The surface this nanobody covers is a mostly helical patch, with adjoining loops, on a DUF86 domain-containing protein. Leucine and isoleucine side chains lie there among charged and polar ones.

The target sequence is: MIYKKNQIALEDILKFCSKIEIYLKDMSKVDFENNEMVVDAVLRNLELIGEASKRLSNEFINKYLNIPWKKIIGLRNIVIHEYSDVDLDIIWDIVTKNIPETKENIQEIYHEIRNEKK

The starting nanobody (VHH) is: QVQLVESGGGLVQPGGSLRLSCAASGFRVFYYNMAWFRQAPGKEREGVSWLWGLEDTATYVDSVKDRFTISRHNANNTVYLQMNMLKPEDTAIYYCAASSSWDSGTGVSGFDYWGQGTQVTVSS

Structure prediction before any mutation:
């Protein structure tokens, strides 16, 4: 039960990371900043990554401490800033640097988990 | 343009309290690692407390733990340091610092933006 819940959460995180990559394909930073629909779609998927990461068990998180889980879970908090401009410079850095790194690390964990089940 | 402006320093007796403010402009404090550093006369600048961006979690050096509280107020884009039970060894110039990097660490080299500092003096 908990093992399968962690696996599903990882699959969801990988899916949402891939969606962000698709949305940003062939975009410059200026293109991104000027496309409110893409910005909203990216922000939604960042929130979903954070929500999916909250479903990971504490035992699982403590096993993989090389991943900044608190930062990743914190992505869900971005949507609560209704009174201030979203910092698009930071969002761009997150989605072009941190998200690809997170996806790669989670893919490695996912493969490790499947190998342990052999 | 990124700017950090500290205020709230002053002279206080041992056991007293002060609240430092760091008003930020040019970025949103919610996204950045925010920190307070201090530098006593003749000593190197040392970290005091950190508020990690996105996470809303705080870290303290042992010497100020349970006496100091770092917080942020996102609506006015300001970070605070509540300092209670002040001791003479807390006397220093206190600096606000910021980093956009997820892996800034706790040291001076991990922080790119700095205020000019505010003096805190604890003496009778």
């Amino acid at each position: 039960m908990i093992y399968k819940k962690n696996q599903i959460a990882l699959e969801d995180i990988l899916k949402f990371c891939s969606k962000i990559e698709i949305y940003l394909k062939d975009m410059s930073k200026v293109d991104f900043e000027n496309n409110e629909m893409v910005v909203d779609a990216v922000l939604r998927n960042l929130e979903l990554i954070g929500e999916a990461s909250k479903r990971l068990s504490n035992e699982f998180i403590n096993k993989y401490l090389n991943i900044p889980w608190k930062k990743i879970i914190g992505l869900r908090n971005i949507v609560i800033h209704e009174y201030s401009d979203v910092d698009l410079d930071i969002i761009w850095d997150i989605v072009t640097k941190n998200i690809p790194e997170t996806k790669e690390n989670i893919q490695e964990i996912y493969h490790e988990i499947r190998n342990e089940k052999k | 343009q990124v700017q950090l402006v500290e205020s709230g320093g002053g002279l206080v007796q041992p056991g007293g309290s002060l609240r430092l403010s760091c008003a930020a402009s040019g970025f949103r404090v919610f996204y950045y690692n925010m920190a307070w550093f201090r530098q006593a006369p003749g000593k190197e600048r040392e970290g005091v407390s950190w508020l990690w961006g996105l996470e809303d979690t705080a870290t303290y050096v042992d010497s100020v733990k349970d006496r100091f509280t770092i917080s942020r107020h996102n609506a006015n884009n300001t970070v605070y340091l509540q300092m209670n039970m002040l001791k003479p060894e807390d006397t220093a110039i206190y600096y606000c610092a910021a980093s956009s990097s997820w892996d800034s660490g706790t040291g001076v080299s991990g922080f790119d933006y700095w205020g000019q500092g505010t003096q805190v003096t604890v003496s009778s």

Residues are numbered sequentially along each chain, without an antibody numbering scheme. Nothing here is measured in a laboratory: both the structures and the effects on binding are computed predictions.

At the start, binder residues F30, Y31 and Y32 in CDR1 cover the region around target I78 and I90, while N33 reaches target K71. CDR2 lies along target K70 to I78, and CDR3 contributes W102. Each candidate makes one substitution in the incumbent, the best design so far.

## Candidate 1: N33L

It seems from the prediction that the N33L variant binds far less strongly than the incumbent. Binder N33, in CDR1, hydrogen-bonds to target K71. Leucine is similar in size but has no polar group to offer a lysine, and the variant cannot be docked with confidence. Losing that polar partner is a plausible cause.

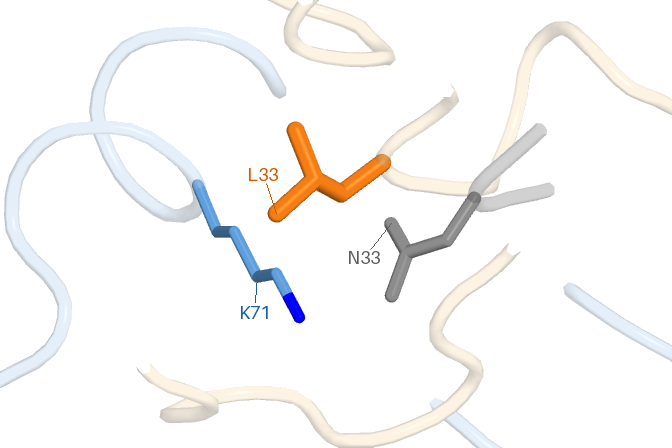
N33L beside target K71, with the old side chain in gray, the new one in orange and target residues in blue. Only one of the repeated predictions is pictured each time, with dashes for its possible hydrogen bonds; a bond that most other predictions lack is treated as absent in the text.

## Candidate 2: S100A

If S100A is made, predicted binding is comparable. Neither serine nor alanine at this CDR3 position keeps a steady contact with the target, so the hydroxyl appears dispensable. A hydrogen bond appears between binder Y31 and the backbone of target D87, but brings no clear benefit. The incumbent stays.

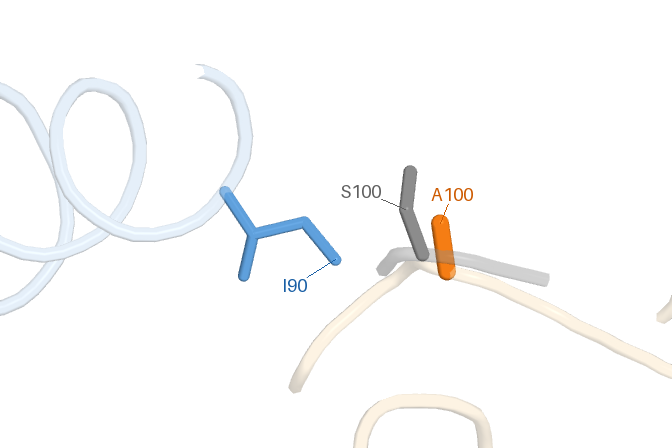
S100A, shown with target I90.

## Candidate 3: W102F

The W102F change seems to hurt predicted binding. Binder W102 rests against target P68, K71, L75, I94 and N98, a broad and largely nonpolar surface. Phenylalanine is still aromatic, yet the model finds no reliable placement for this variant. The smaller ring probably covers too little of the site, and tryptophan is retained.

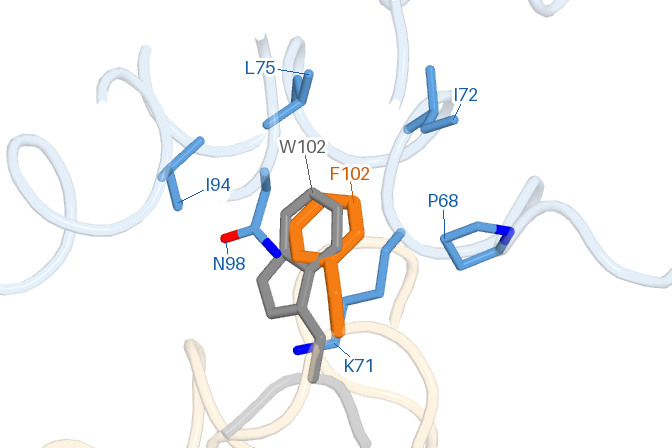
W102F among target P68, K71, I72, L75, I94 and N98.

## Candidate 4: L54I

The L54I variant is predicted to bind about as strongly as the incumbent. In CDR2, binder L54 touches target G74 and I78, and its backbone hydrogen-bonds to target N77. Isoleucine keeps the G74 contact and the hydrogen bond while trading I78 for L75. One hydrophobic neighbor apparently serves as well as the other, and leucine stays.

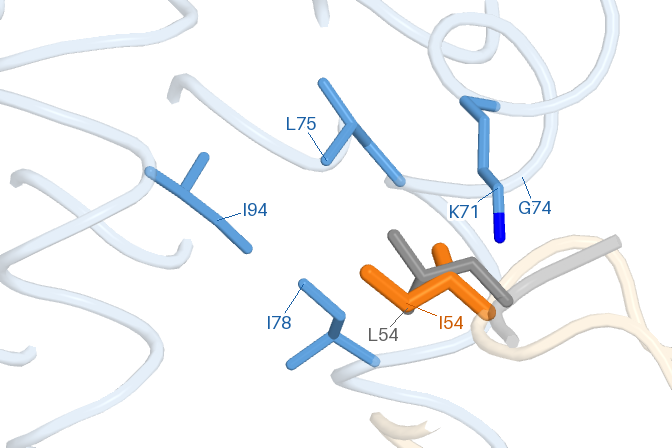
L54I near target G74, L75 and I78.

## Candidate 5: L54D

With L54D, binding is expected to be much poorer. The leucine contacts with target G74 and I78 give way to an uncertain binding arrangement. Aspartate is short and charged, and stripping away its water beside a nonpolar helix face is costly. Taken with L54I, this suggests that hydrophobic character matters here more than exact shape.

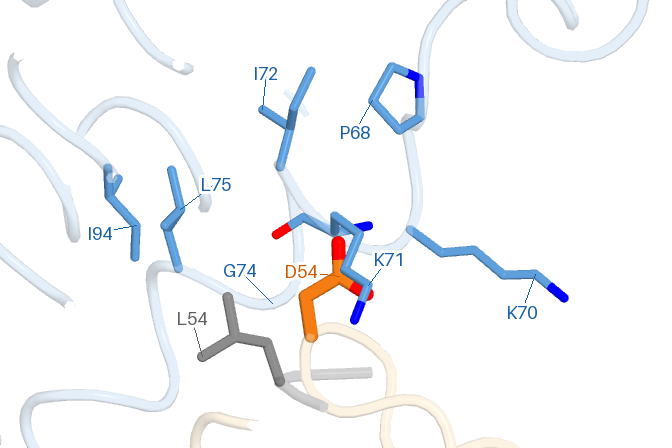
L54D laid onto the earlier design's pose, with target K70, K71, G74 and L75 among the residues drawn.

## Candidate 6: E55W

The E55W change seems to hurt badly in the model. Binder E55, in CDR2, lies against target K70, on a stretch made positive by K70 and K71. Tryptophan removes a complementary charge and adds considerable bulk, and no dependable complex emerges. Either effect could be responsible, so glutamate remains without our knowing which matters more.

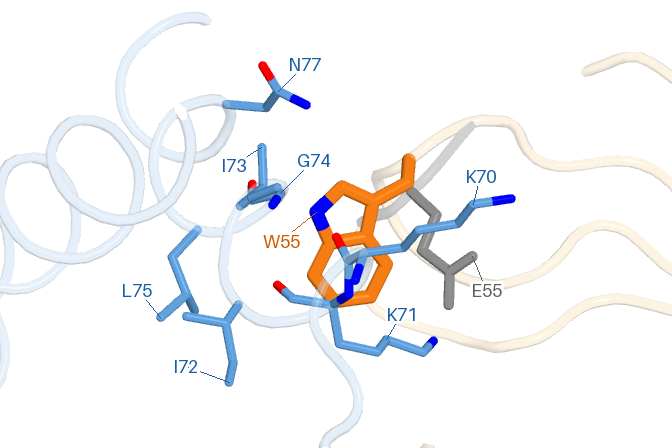
E55W laid onto the earlier design's pose, near target K70, K71, G74 and N77.

## Candidate 7: Y31R

The Y31R variant is predicted to bind much less strongly than the incumbent. Binder Y31 sits against target I78, D87 and I90. Arginine could in principle pair with the aspartate, but the variant has no well-defined position on the target. A flexible, charged side chain is probably a poor replacement for a ring that covers the isoleucines.

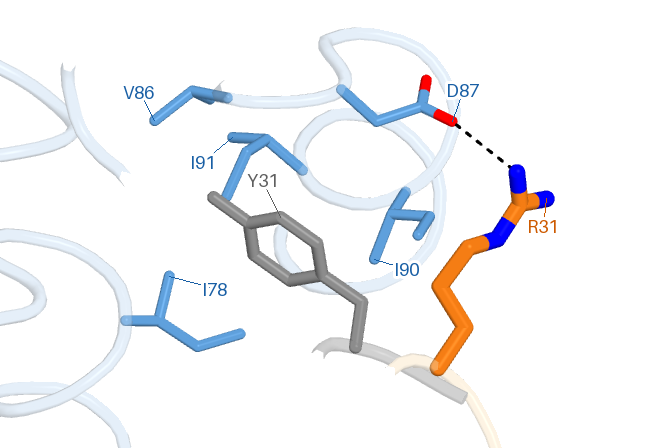
Y31R with target I78, V86, D87, I90 and I91.

## Candidate 8: S101P

If S101P is made, predicted binding is far better. Binder S101, in CDR3, has no lasting target contact, whereas proline touches target I90 and hydrogen-bonds through its backbone to target K71.

Elsewhere in the binder, E55 forms a salt bridge with K71, the D103 backbone hydrogen-bonds to the same lysine, and W102 reaches target I72. Binder F30 loses its contact with target I78, and binder G53 loses its backbone bond to K71. Proline restricts backbone rotation, so it may hold CDR3 in a shape that suits this surface. S101P is carried forward in the new incumbent.

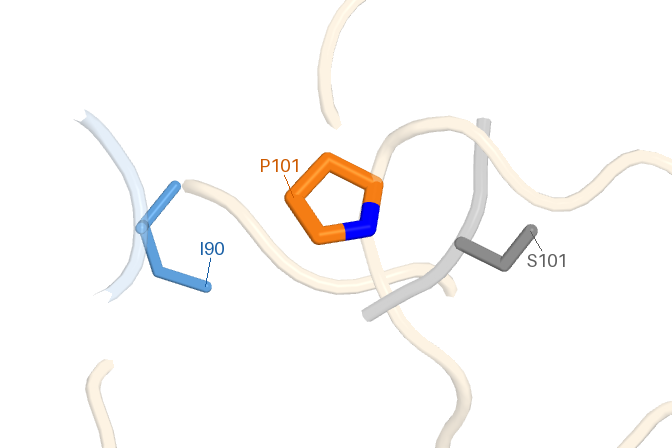
S101P beside target I90, with the old binder laid onto the new pose.

## Candidate 9: D103W

The D103W change seems to do little to predicted binding. Binder D103 hydrogen-bonds to target K71 through its backbone, and tryptophan does the same, since a backbone bond needs no particular side chain. The large ring finds no partner of its own. Binder Y31 gains a contact with target V86, but the incumbent is unchanged.

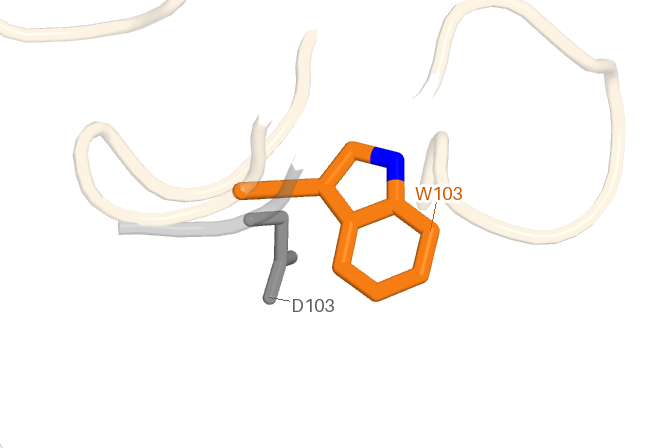
D103W, with no target residue close enough to be drawn.

## Candidate 10: W102Q

It seems that the W102Q variant binds far less strongly than the incumbent, according to the model. Binder W102 now spans target P68, K71, I72, L75, I94 and N98. With the smaller, polar glutamine, no trustworthy complex is obtained. Since phenylalanine also falls short, the site probably wants both the breadth and the nonpolar surface of tryptophan.

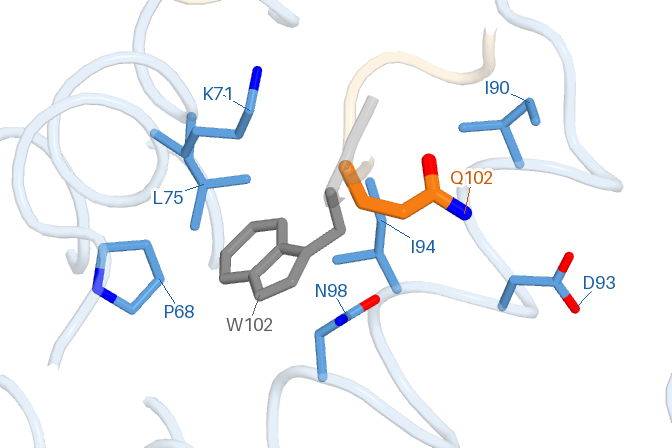
W102Q among target P68, K71, L75, I94 and N98.

## Candidate 11: Y32H

If Y32H is made, binding is expected to be comparable. Binder Y32, in CDR1, leans on target I90, and histidine preserves that contact. A flat ring may be enough, even a smaller and more polar one. With no gain, the incumbent keeps tyrosine.

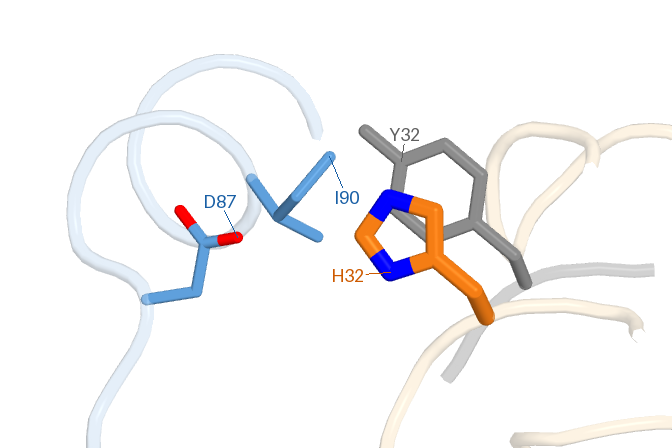
Y32H near target D87 and I90.

## Candidate 12: G105R

The G105R change seems to help predicted binding. Neither glycine nor arginine at this CDR3 position contacts the target steadily. Elsewhere, binder F30 picks up target I78 and E82, while binder L54 gains target L75 and loses its backbone bond to N77.

The contacts offer no direct explanation for the gain. Replacing a flexible glycine may reshape the loop, but that is conjecture. G105R joins S101P in the incumbent.

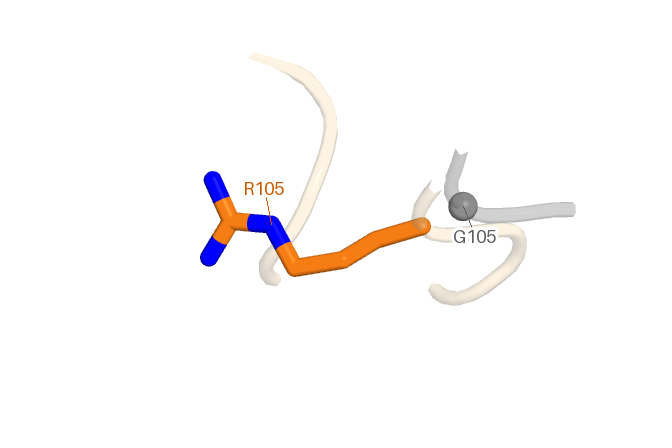
G105R, with no target residue near enough to be drawn.

## Candidate 13: D103W

Made in the incumbent that now carries R105, the D103W variant is predicted to bind more strongly. The backbone bond from binder position 103 to target K71 disappears, and the tryptophan settles against target P68 and E101. Binder N33 and the G53 backbone regain hydrogen bonds to K71, and W102 reaches target I99. Contacts are lost between binder F30 and target E82, binder L54 and target L75, and binder P101 and target I90.

This same substitution is neutral in candidate 9, and the two backgrounds differ only by G105R. That change perhaps lets the loop bring the ring to the target, where proline makes a good partner for an aromatic face. D103W is carried forward.

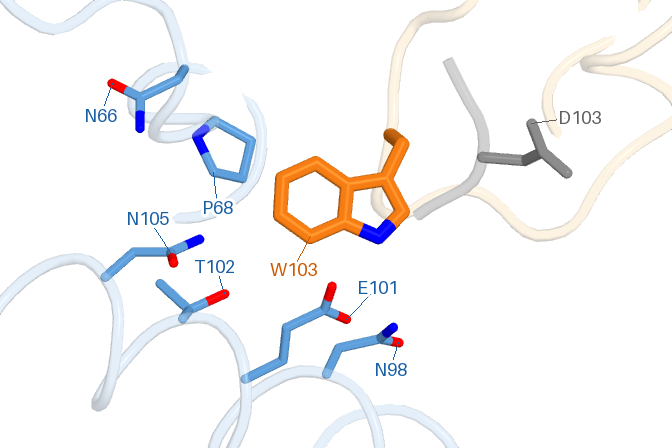
D103W with target N66, P68, N98, E101, T102 and N105.

## Candidate 14: Y32M

With Y32M, predicted binding is much poorer. Tyrosine lies against target I90, but methionine only grazes it, and a new hydrogen bond from binder S104 to target K71 does not compensate. Because histidine is tolerated in an earlier background, ring shape seems to count for more than hydrophobicity alone. The incumbent stands.

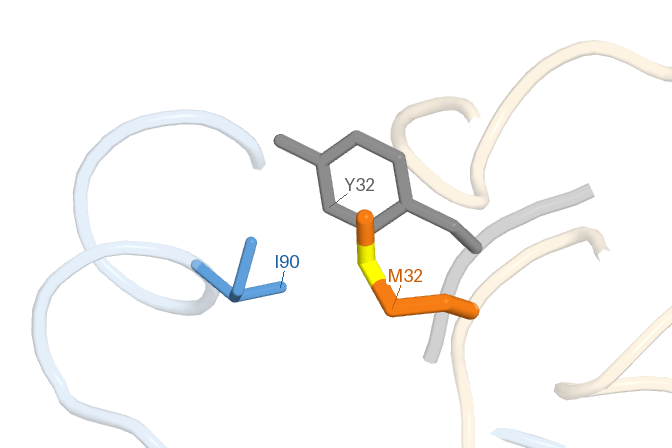
Y32M beside target I90.

## Candidate 15: F30G

The F30G change seems to hurt predicted binding severely. Binder F30 touches target I78, whereas glycine makes no stable contact, and the whole binder shifts. Binder Y31 leaves target I78 and D87 for H81, and binder Y32 forms hydrogen bonds to target D93 and the D89 backbone.

New hydrogen bonds evidently do not guarantee a better interface. The phenylalanine may help seat CDR1, and glycine may also loosen the loop. F30 is retained.

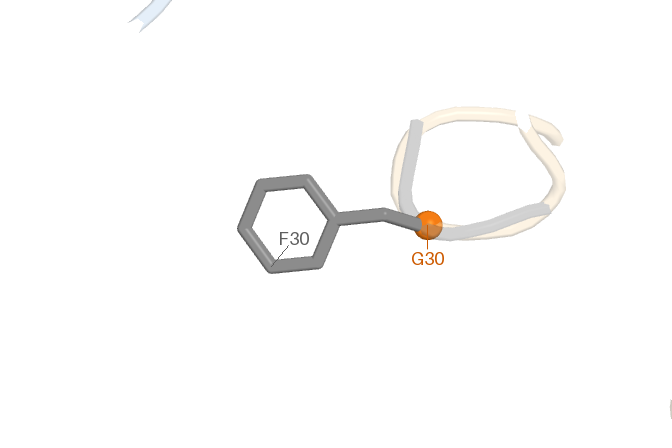
F30G with the old binder laid onto the new pose, and no target residue close enough to be drawn.

## Candidate 16: Y32P

The Y32P variant is predicted to bind far less strongly than the incumbent. The tyrosine contact with target I90 gives way to a complex that cannot be modelled with confidence. Proline lacks a projecting aromatic ring and may also distort CDR1. Its benefit at binder position 101 does not transfer here, and the incumbent stays.

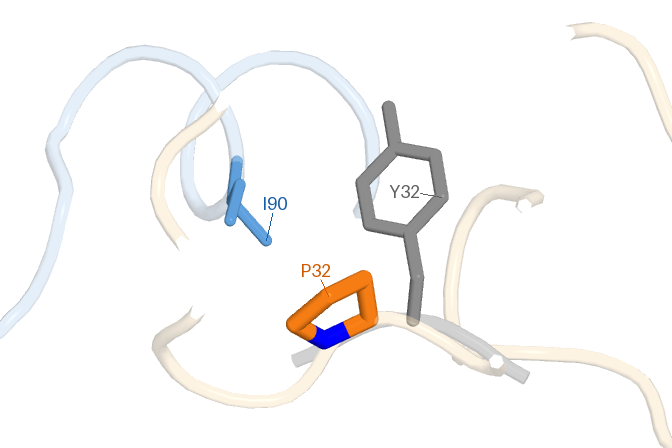
Y32P near target I90.

## The design and its target

The best design is candidate 13, which combines S101P, G105R and D103W. Its interface is confidently modelled, and its predicted binding is far better than that of the starting nanobody.

Its sequence is: QVQLVESGGGLVQPGGSLRLSCAASGFRVFYYNMAWFRQAPGKEREGVSWLWGLEDTATYVDSVKDRFTISRHNANNTVYLQMNMLKPEDTAIYYCAASSPWWSRTGVSGFDYWGQGTQVTVSS

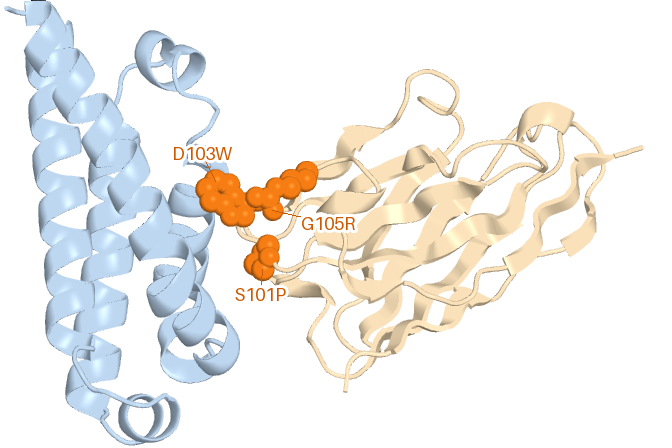
The whole final complex, with the target in pale blue, the binder in pale orange and the side chains that differ from the start as orange spheres.

The predictions favor a binder that surrounds target K71 with polar partners: the N33 side chain, the backbones of G53 and P101, and a salt bridge from E55. Next to these, they favor tryptophan at binder position 102, which in the final model touches target P68, K71, I72, I94, N98 and I99 and hydrogen-bonds to T102. Proline at binder position 101 appears to support this arrangement, and tryptophan at 103 extends it to target E101, with a benefit seen only once R105 is present.

Around target I78, D87 and I90, the predictions favor aromatic rings at binder positions 30, 31 and 32, with histidine acceptable at 32. Binder position 54 suits a branched hydrophobic residue. They disfavor shrinking W102, putting charge at 31 or 54, replacing N33 or E55 with hydrophobic side chains, and giving up the aromatic rings of CDR1.